User: The target is a phage gp6-like head-tail connector protein from Candidatus Saccharibacteria, possibly just one domain of it.

Target sequence: MNREEKIIKAIHDGRDIADKILKVNTMMALQSLITEIETYSDFVNQEFGDLDEFSEDPLDKYSELTFYCYMALEEKTDHLEYYAEHPEEISQGVSNFLNYLDSRKWL

Starting minibinder: GSFMSREQEEKYARRLLAKDYDPEILDEVLSLSDDNLHDFLRAFAKHVMNRGERPSEEQVREIIERVKAQ

Predicted complex (target, then binder):
Amino acid sequence: MNREEKIIKAIHDGRDIADKILKVNTMMALQSLITEIETYSDFVNQEFGDLDEFSEDPLDKYSELTFYCYMALEEKTDHLEYYAEHPEEISQGVSNFLNYLDSRKWL
Amino acid sequence: GSFMSREQEEKYARRLLAKDYDPEILDEVLSLSDDNLHDFLRAFAKHVMNRGERPSEEQVREIIERVKAQ
Repeated sequence: MNREEKIIKAIHDGRDIADKILKVNTMMALQSLITEIETYSDFVNQEFGDLDEFSEDPLDKYSELTFYCYMALEEKTDHLEYYAEHPEEISQGVSNFLNYLDSRKWL
Repeated sequence: GSFMSREQEEKYARRLLAKDYDPEILDEVLSLSDDNLHDFLRAFAKHVMNRGERPSEEQVREIIERVKAQ
């Protein structure tokens, strides 16, 4: 997988997880997404560098993607009852994560 | 509730802070209690995601003082 293909996959998979976080409103469903985020984290670490590894490669900045994904899941989980009762409101954490992904889809 | 262990949160703190900030800031963040480190990371992430830019050193210090005061 070349560098552009890695970025495209990282953004696509991040958006797929964000969409799933938006659509689920039970703690059980949110907890099942932890496994998907862990799989995403494994991909990010493999392709863009482990968290313990710093480099001058411009792609090194993508190693942070998983952090922001976890923060989006946490915000949704912390306010789960609110979002379940207000399905018209997009989770603020997920909206922010989607905006972050848009800023990263190009080098 | 954090989905990350203290060890993982320390790794993210190093990733976020080591290159762009005074080393004293990272040292102070790593000295925070587990709950305060978690709250710091959450506030940092919120700033980045809401504004599209990393907080300044002054803003990071403000976050540190805020989480310590709670």

How does this design sit on the target?

Model: The binder's N-terminal loop lays Phe3 and Met4 against the target around Tyr70. Its first helix reaches target Phe67 and the stretch from Asp50 to Glu64, while its third covers target Phe67, Tyr68 and Met71, extending to Tyr100. All structures and outcomes here are computed predictions, not measurements.

User: With that as the baseline, what comes of tyrosine in place of Arg14 and leucine in place of Ala45?

Model: The variant is far inferior by the score, and has no reliable pose. Binder Arg14 only grazes target Phe54, whereas Ala45 nestles against target Phe67, Tyr68 and Met71. Leucine may crowd that spot, but either mutation could be responsible.

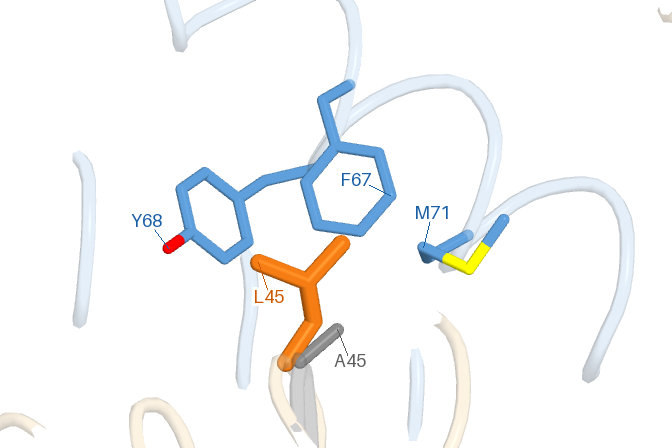
Leucine in place of Ala45, overlaid on the baseline pose by target Phe67, Tyr68 and Met71, with the old side chain gray, the new orange and target residues blue. Here and below, any dashes link polar atoms that lie close in one sampled model; the text follows the consensus of the predictions, so the two can differ.

User: And alanine in place of Arg14, alone?

Model: By the score it is far inferior, with no dependable placement. Losing a faint touch on target Phe54 hardly explains that. The arginine may support the binder's own structure.

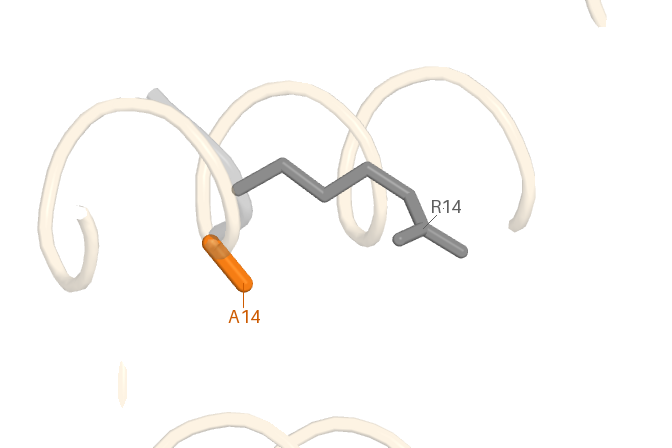
Alanine in place of Arg14, overlaid on the baseline pose, with no target residue near enough to draw.

User: What about threonine in place of Val48, in the third helix?

Model: That is inferior by the score. Valine rests against target Tyr68 and Tyr100, while threonine only brushes Tyr68 and Asn96. The two are similar in size, so the polar hydroxyl probably suits this aromatic patch less than a methyl does.

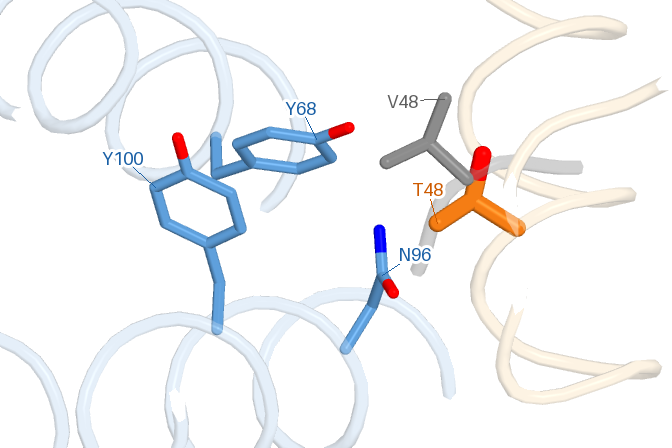
Threonine in place of Val48, with target Tyr68, Asn96 and Tyr100.

User: How do serine in place of Gly1 and methionine in place of Lys46 fare?

Model: The pair is superior by the score and becomes the baseline. Serine, like glycine, skims target Glu74 and Asp78. Lysine has no lasting target contact, while methionine just reaches target Met71. A greasy side chain there could extend the hydrophobic interface, though neither mutation is isolated.

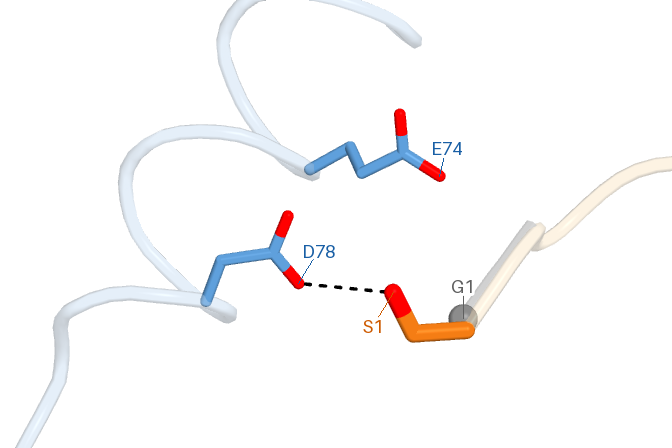
Serine in place of Gly1, with target Glu74 and Asp78.

User: What does glutamine in place of Phe3 do?

Model: It gives a far inferior variant by the score, with no trustworthy pose. The binder's phenyl ring lies against target Ile34, Tyr70, Leu73, Glu74 and Thr77. A flexible, polar amide is probably a poor substitute on that largely nonpolar surface.

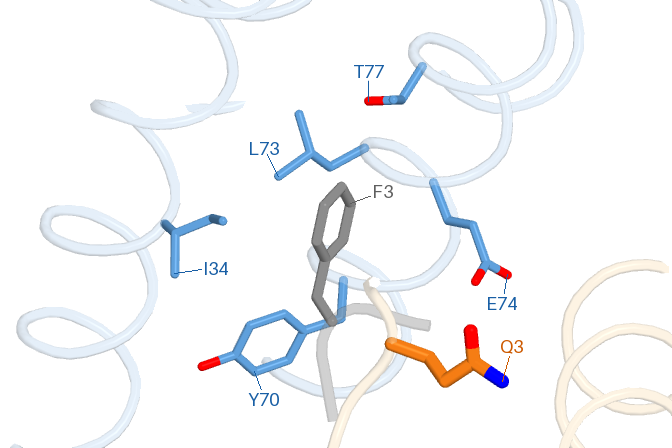
Glutamine in place of Phe3, overlaid on the baseline pose by target Ile34, Tyr70, Leu73, Glu74 and Thr77.

User: And isoleucine in place of Tyr12, in the first helix?

Model: The score marks it far inferior. Tyrosine spans target Leu51 and Phe67, but isoleucine reaches only Phe67. Binder Met4 also leaves target Tyr70, and binder Arg15 loses two hydrogen bonds to the target backbone. Hydrophobicity alone seems insufficient without the ring's reach.

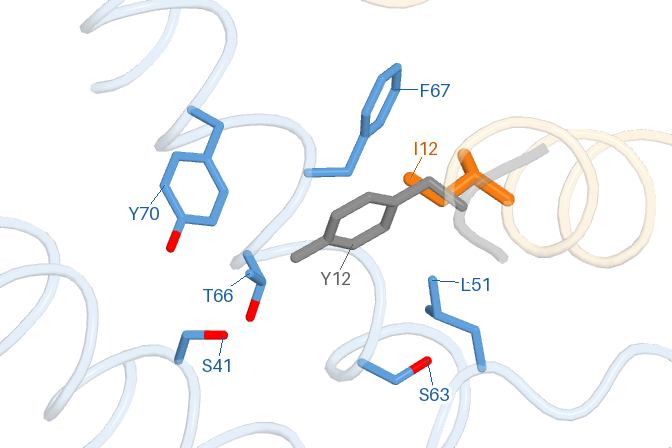
Isoleucine in place of Tyr12, with target residues including Leu51 and Phe67.

User: Suppose it is glutamate in place of Tyr12, with glycine in place of Glu53.

Model: This too is far inferior by the score. Glutamate keeps target Phe67 and hydrogen-bonds to Thr66, but loses Leu51, and binder Arg15 changes partners. Binder position 53 has no stable target contact either way. The missing ring is a plausible cause, though glycine could also loosen its loop.

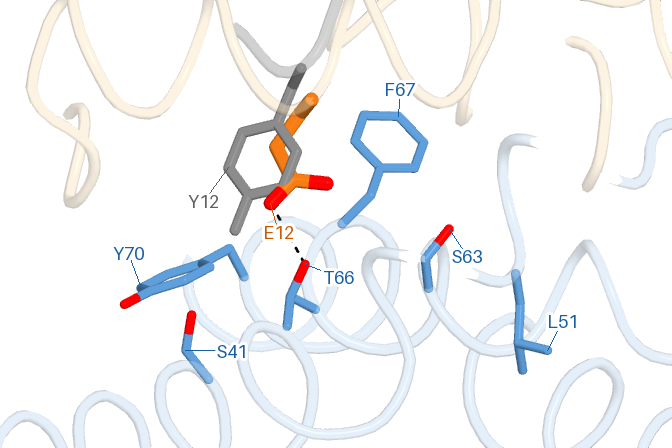
Glutamate in place of Tyr12, with target residues including Leu51, Thr66 and Phe67.

User: What happens with asparagine in place of Ser1?

Model: The two are about level by the score, so serine stays. Serine lightly touches target Glu74 and Asp78, and asparagine only Glu74. Binder Met46 settles more firmly against target Met71, but the chain's tip appears to matter little.

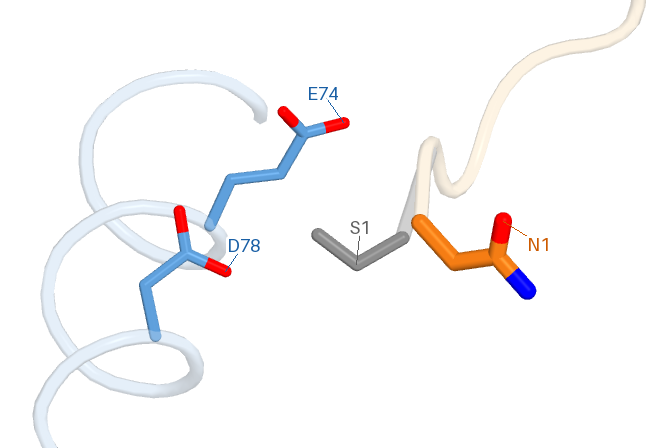
Asparagine in place of Ser1, with target Glu74 and Asp78.

User: And arginine in place of Lys11?

Model: It is essentially tied by the score and is not kept. In this baseline lysine only grazes target Asp52, whereas arginine forms salt bridges with Asp50 and Asp52 and leans on Leu51. Exposed ion pairs may gain little because water competes for the charges.

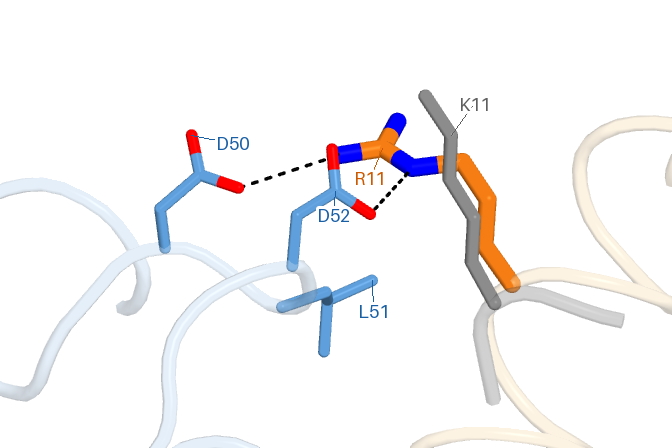
Arginine in place of Lys11, with target Asp50, Leu51 and Asp52.

User: How about asparagine in place of Tyr12 and valine in place of Arg15?

Model: Together they are far inferior by the score. Asparagine retains only target Phe67. Valine touches target Ser63 and Glu64, but gives up arginine's hydrogen bonds and its salt bridge to Asp60. The pose shifts, taking binder Ala45 and Met49 off target Tyr68. Losing Tyr12 is costly by itself, so this says little about valine.

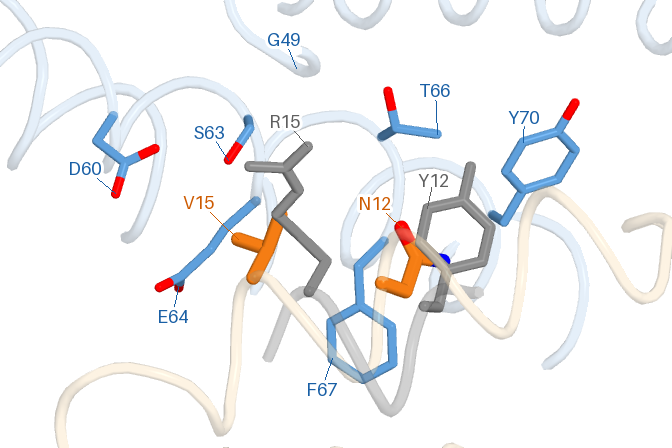
Valine in place of Arg15 and asparagine in place of Tyr12, with target residues including Ser63, Glu64 and Phe67.

User: What of histidine in place of Phe3?

Model: The result is far inferior by the score, and its placement is uncertain. Histidine is aromatic, but smaller and more polar. As with glutamine, the target patch around Ile34 and Leu73 seems to favor a large nonpolar side chain.

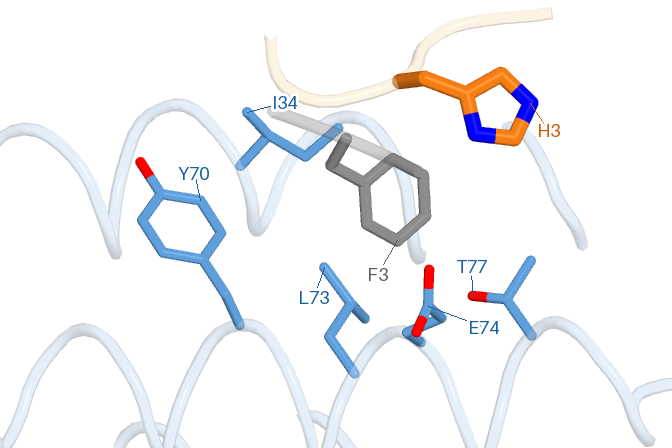
Histidine in place of Phe3, overlaid on the baseline pose by target Ile34, Tyr70, Leu73, Glu74 and Thr77.

User: And phenylalanine in place of both Arg14 and Ala45?

Model: By the score, far inferior, without a reliable pose. A ring may not fit where binder Ala45 meets target Phe67, Tyr68 and Met71. However, removing Arg14 is damaging on its own, so crowding remains a guess.

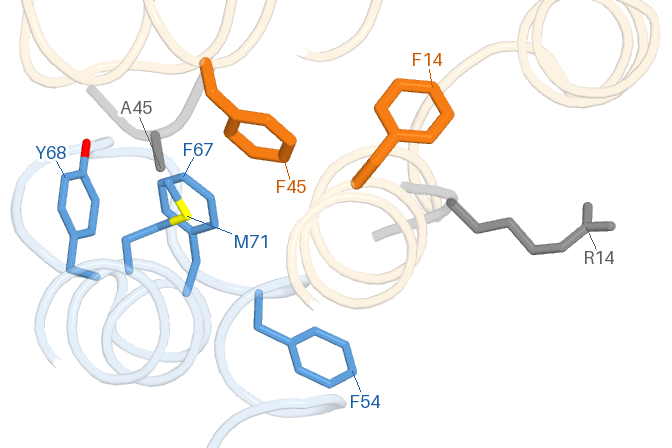
Phenylalanine in place of Ala45 and Arg14, with target Phe54, Phe67, Tyr68 and Met71.

User: What follows from leucine in place of Phe3 and serine in place of Arg15?

Model: The combination comes out far inferior by the score. Leucine holds target Ile34 and Leu73 but loses Tyr70, Glu74 and Thr77. Serine touches target Leu51 and hydrogen-bonds to Glu64, replacing arginine's wider network. Binder Val48 also leaves both its target tyrosines. Leucine may be too small, though the effects cannot be separated.

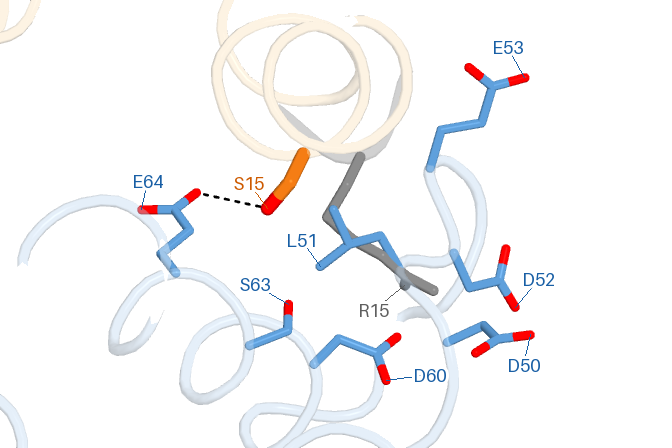
Serine in place of Arg15, with target residues including Leu51, Asp60 and Glu64.

User: How does glutamate in place of Met4 do?

Model: It is far inferior by the score, and no convincing pose emerges. Methionine lies against target Tyr70. Glutamate would bring negative charge to a hydrophobic contact on an already acidic target, which probably accounts for the drop.

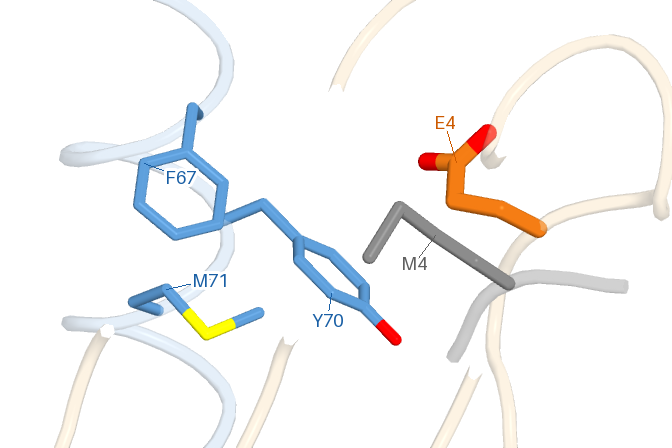
Glutamate in place of Met4, with target Phe67, Tyr70 and Met71.

User: And aspartate in place of Met4 with glutamate in place of Arg15?

Model: That variant also rates far inferior by the score, with its pose unresolved. Aspartate removes methionine's nonpolar cover for target Tyr70, and glutamate reverses a charge that pairs with target Asp60. Either could hurt.

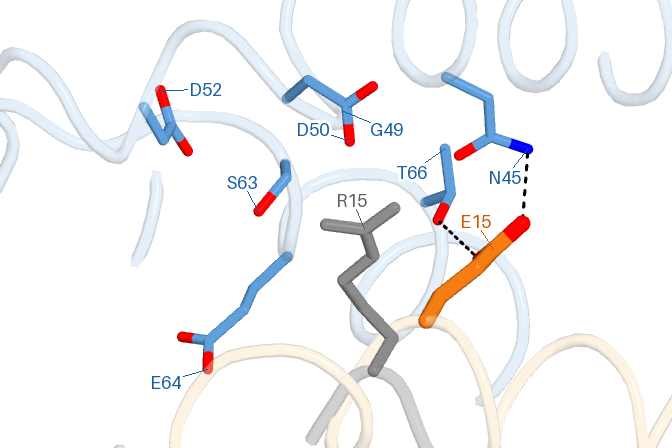
Glutamate in place of Arg15, with target residues including Asp50, Ser63 and Glu64.

User: What about glutamate in place of Leu41 and leucine in place of Val48?

Model: The score finds them far inferior, and the binder cannot be placed with confidence. Binder Leu41 meets target Phe67, where a charge would likely be unwelcome. Leucine might also overfill valine's spot by target Tyr68 and Tyr100, but it is not tested alone.

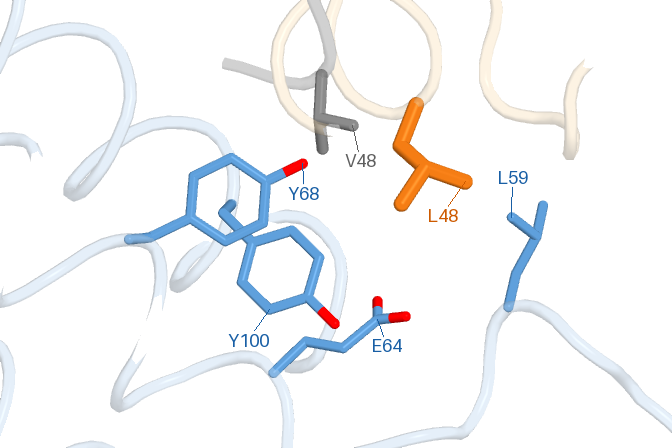
Leucine in place of Val48, with target Leu59, Glu64, Tyr68 and Tyr100.

User: How do tyrosine in place of Arg42 and glutamate in place of Arg54 turn out?

Model: They are superior by the score, and both enter the baseline. The arginines' salt bridges, to target Asp78 and Glu64 respectively, disappear. Tyrosine instead lies against target Met71 and Glu74, while glutamate finds no steady partner. Binder His38 and Met46 gain packing nearby, and binder Arg15 sheds several contacts. Better coverage around target Met71 may outweigh the lost ion pairs, but the credit belongs to both mutations together.

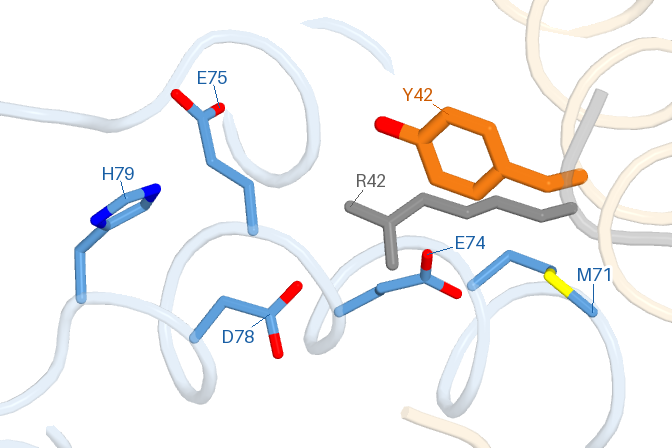
Tyrosine in place of Arg42, with target Met71, Glu74, Glu75, Asp78 and His79.

User: What does valine in place of Arg15 do on this baseline?

Model: It proves superior by the score and is carried forward. Here arginine engages only target Asp60, including a salt bridge, while valine sits against Asp60 and Glu64. Binder Tyr12 gains target Ser63 and Thr66, and binder Leu16 gains target Tyr68, as binder Ala18 and Lys19 leave target Phe54. The compact side chain may let the first helix settle against the target's helix. Unlike the earlier valine variant, this one retains Tyr12 and starts from a reduced arginine network.

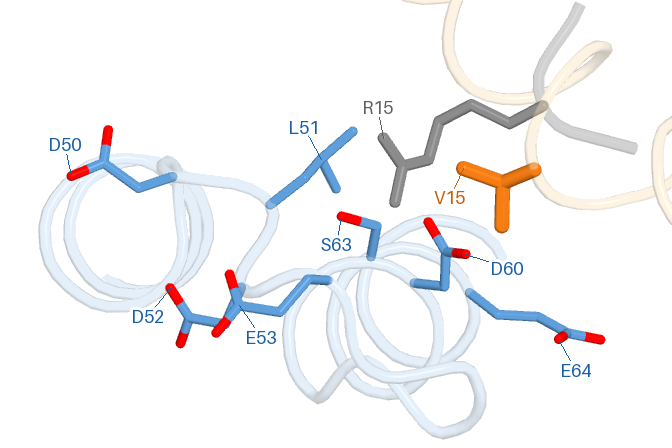
Valine in place of Arg15, with target residues including Asp60, Ser63 and Glu64.

User: And proline in place of Gly52, in the loop after the third helix?

Model: By the score it is far inferior, so glycine stays. Glycine only brushes target Tyr100, and proline has no persistent target contact. Some new contacts form elsewhere, but binder Tyr12, Val15 and Leu16 lose target Ser63, Asp60 and Tyr68, respectively. Proline's rigid backbone may distort the turn and alter how the helices sit.

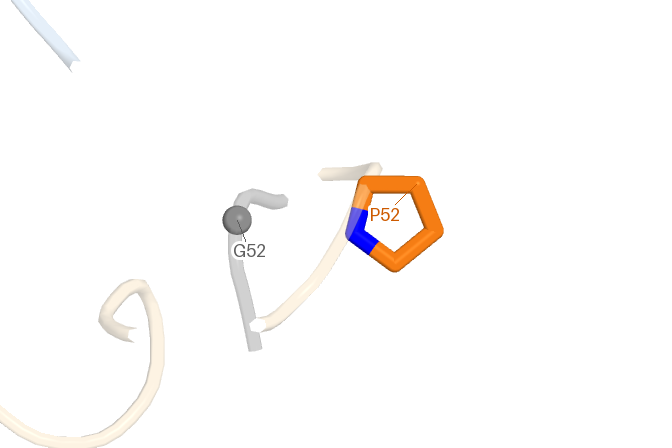
Proline in place of Gly52, with the earlier binder overlaid on the new pose and no target residue near enough to draw.

User: Which design is best overall?

Model: It is the one combining Ser1, Val15, Tyr42, Met46 and Glu54. It is far superior to the start by the score, with a confidently predicted interface.

Final sequence: SSFMSREQEEKYARVLLAKDYDPEILDEVLSLSDDNLHDFLYAFAMHVMNRGEEPSEEQVREIIERVKAQ

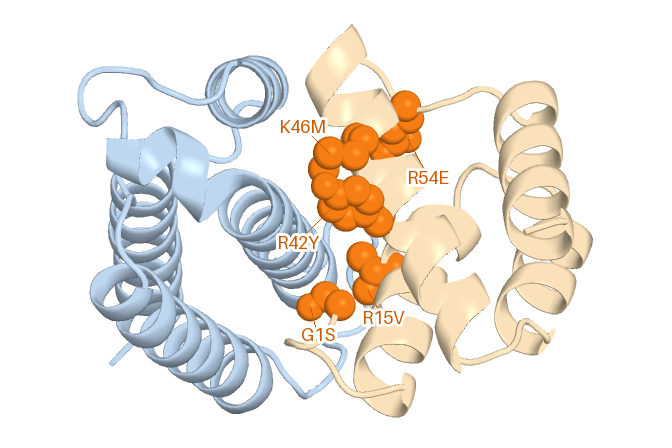
The final complex, with the target pale blue, the binder pale orange and side chains that differ from the start as orange spheres.

User: So what does this target want from a binder?

Model: The predictions favor nonpolar coverage of the helix carrying target Phe67, Tyr68, Tyr70 and Met71. At one end, that means a large hydrophobic ring at binder position 3 and methionine at 4. In the first helix they favor tyrosine at 12 and, in the final setting, compact valine at 15, with Leu16 against target Phe67 and Tyr68.

In the third helix, the favored design keeps binder Leu41, small Ala45 and nonpolar Val48, while Met49 reaches target Phe97. Binder Tyr42 and Met46 cover target Met71, though each arrives with a second mutation. Polar contacts complete the modelled interface: binder His38 and Tyr42 hydrogen-bond to target Glu74 and Asp78, and binder Glu54 pairs with target Arg104, despite lying near like-charged Glu64.

The predictions argue against polar replacements at binder positions 3 and 48, acids at 4, losing the ring at 12, removing Arg14 and placing proline at 52. Bulk at 45 and charge at 41 are suspect, but untested alone. Although the target is acidic, extra salt bridges bring no evident gain in predicted binding, and a close nonpolar fit appears to count for more.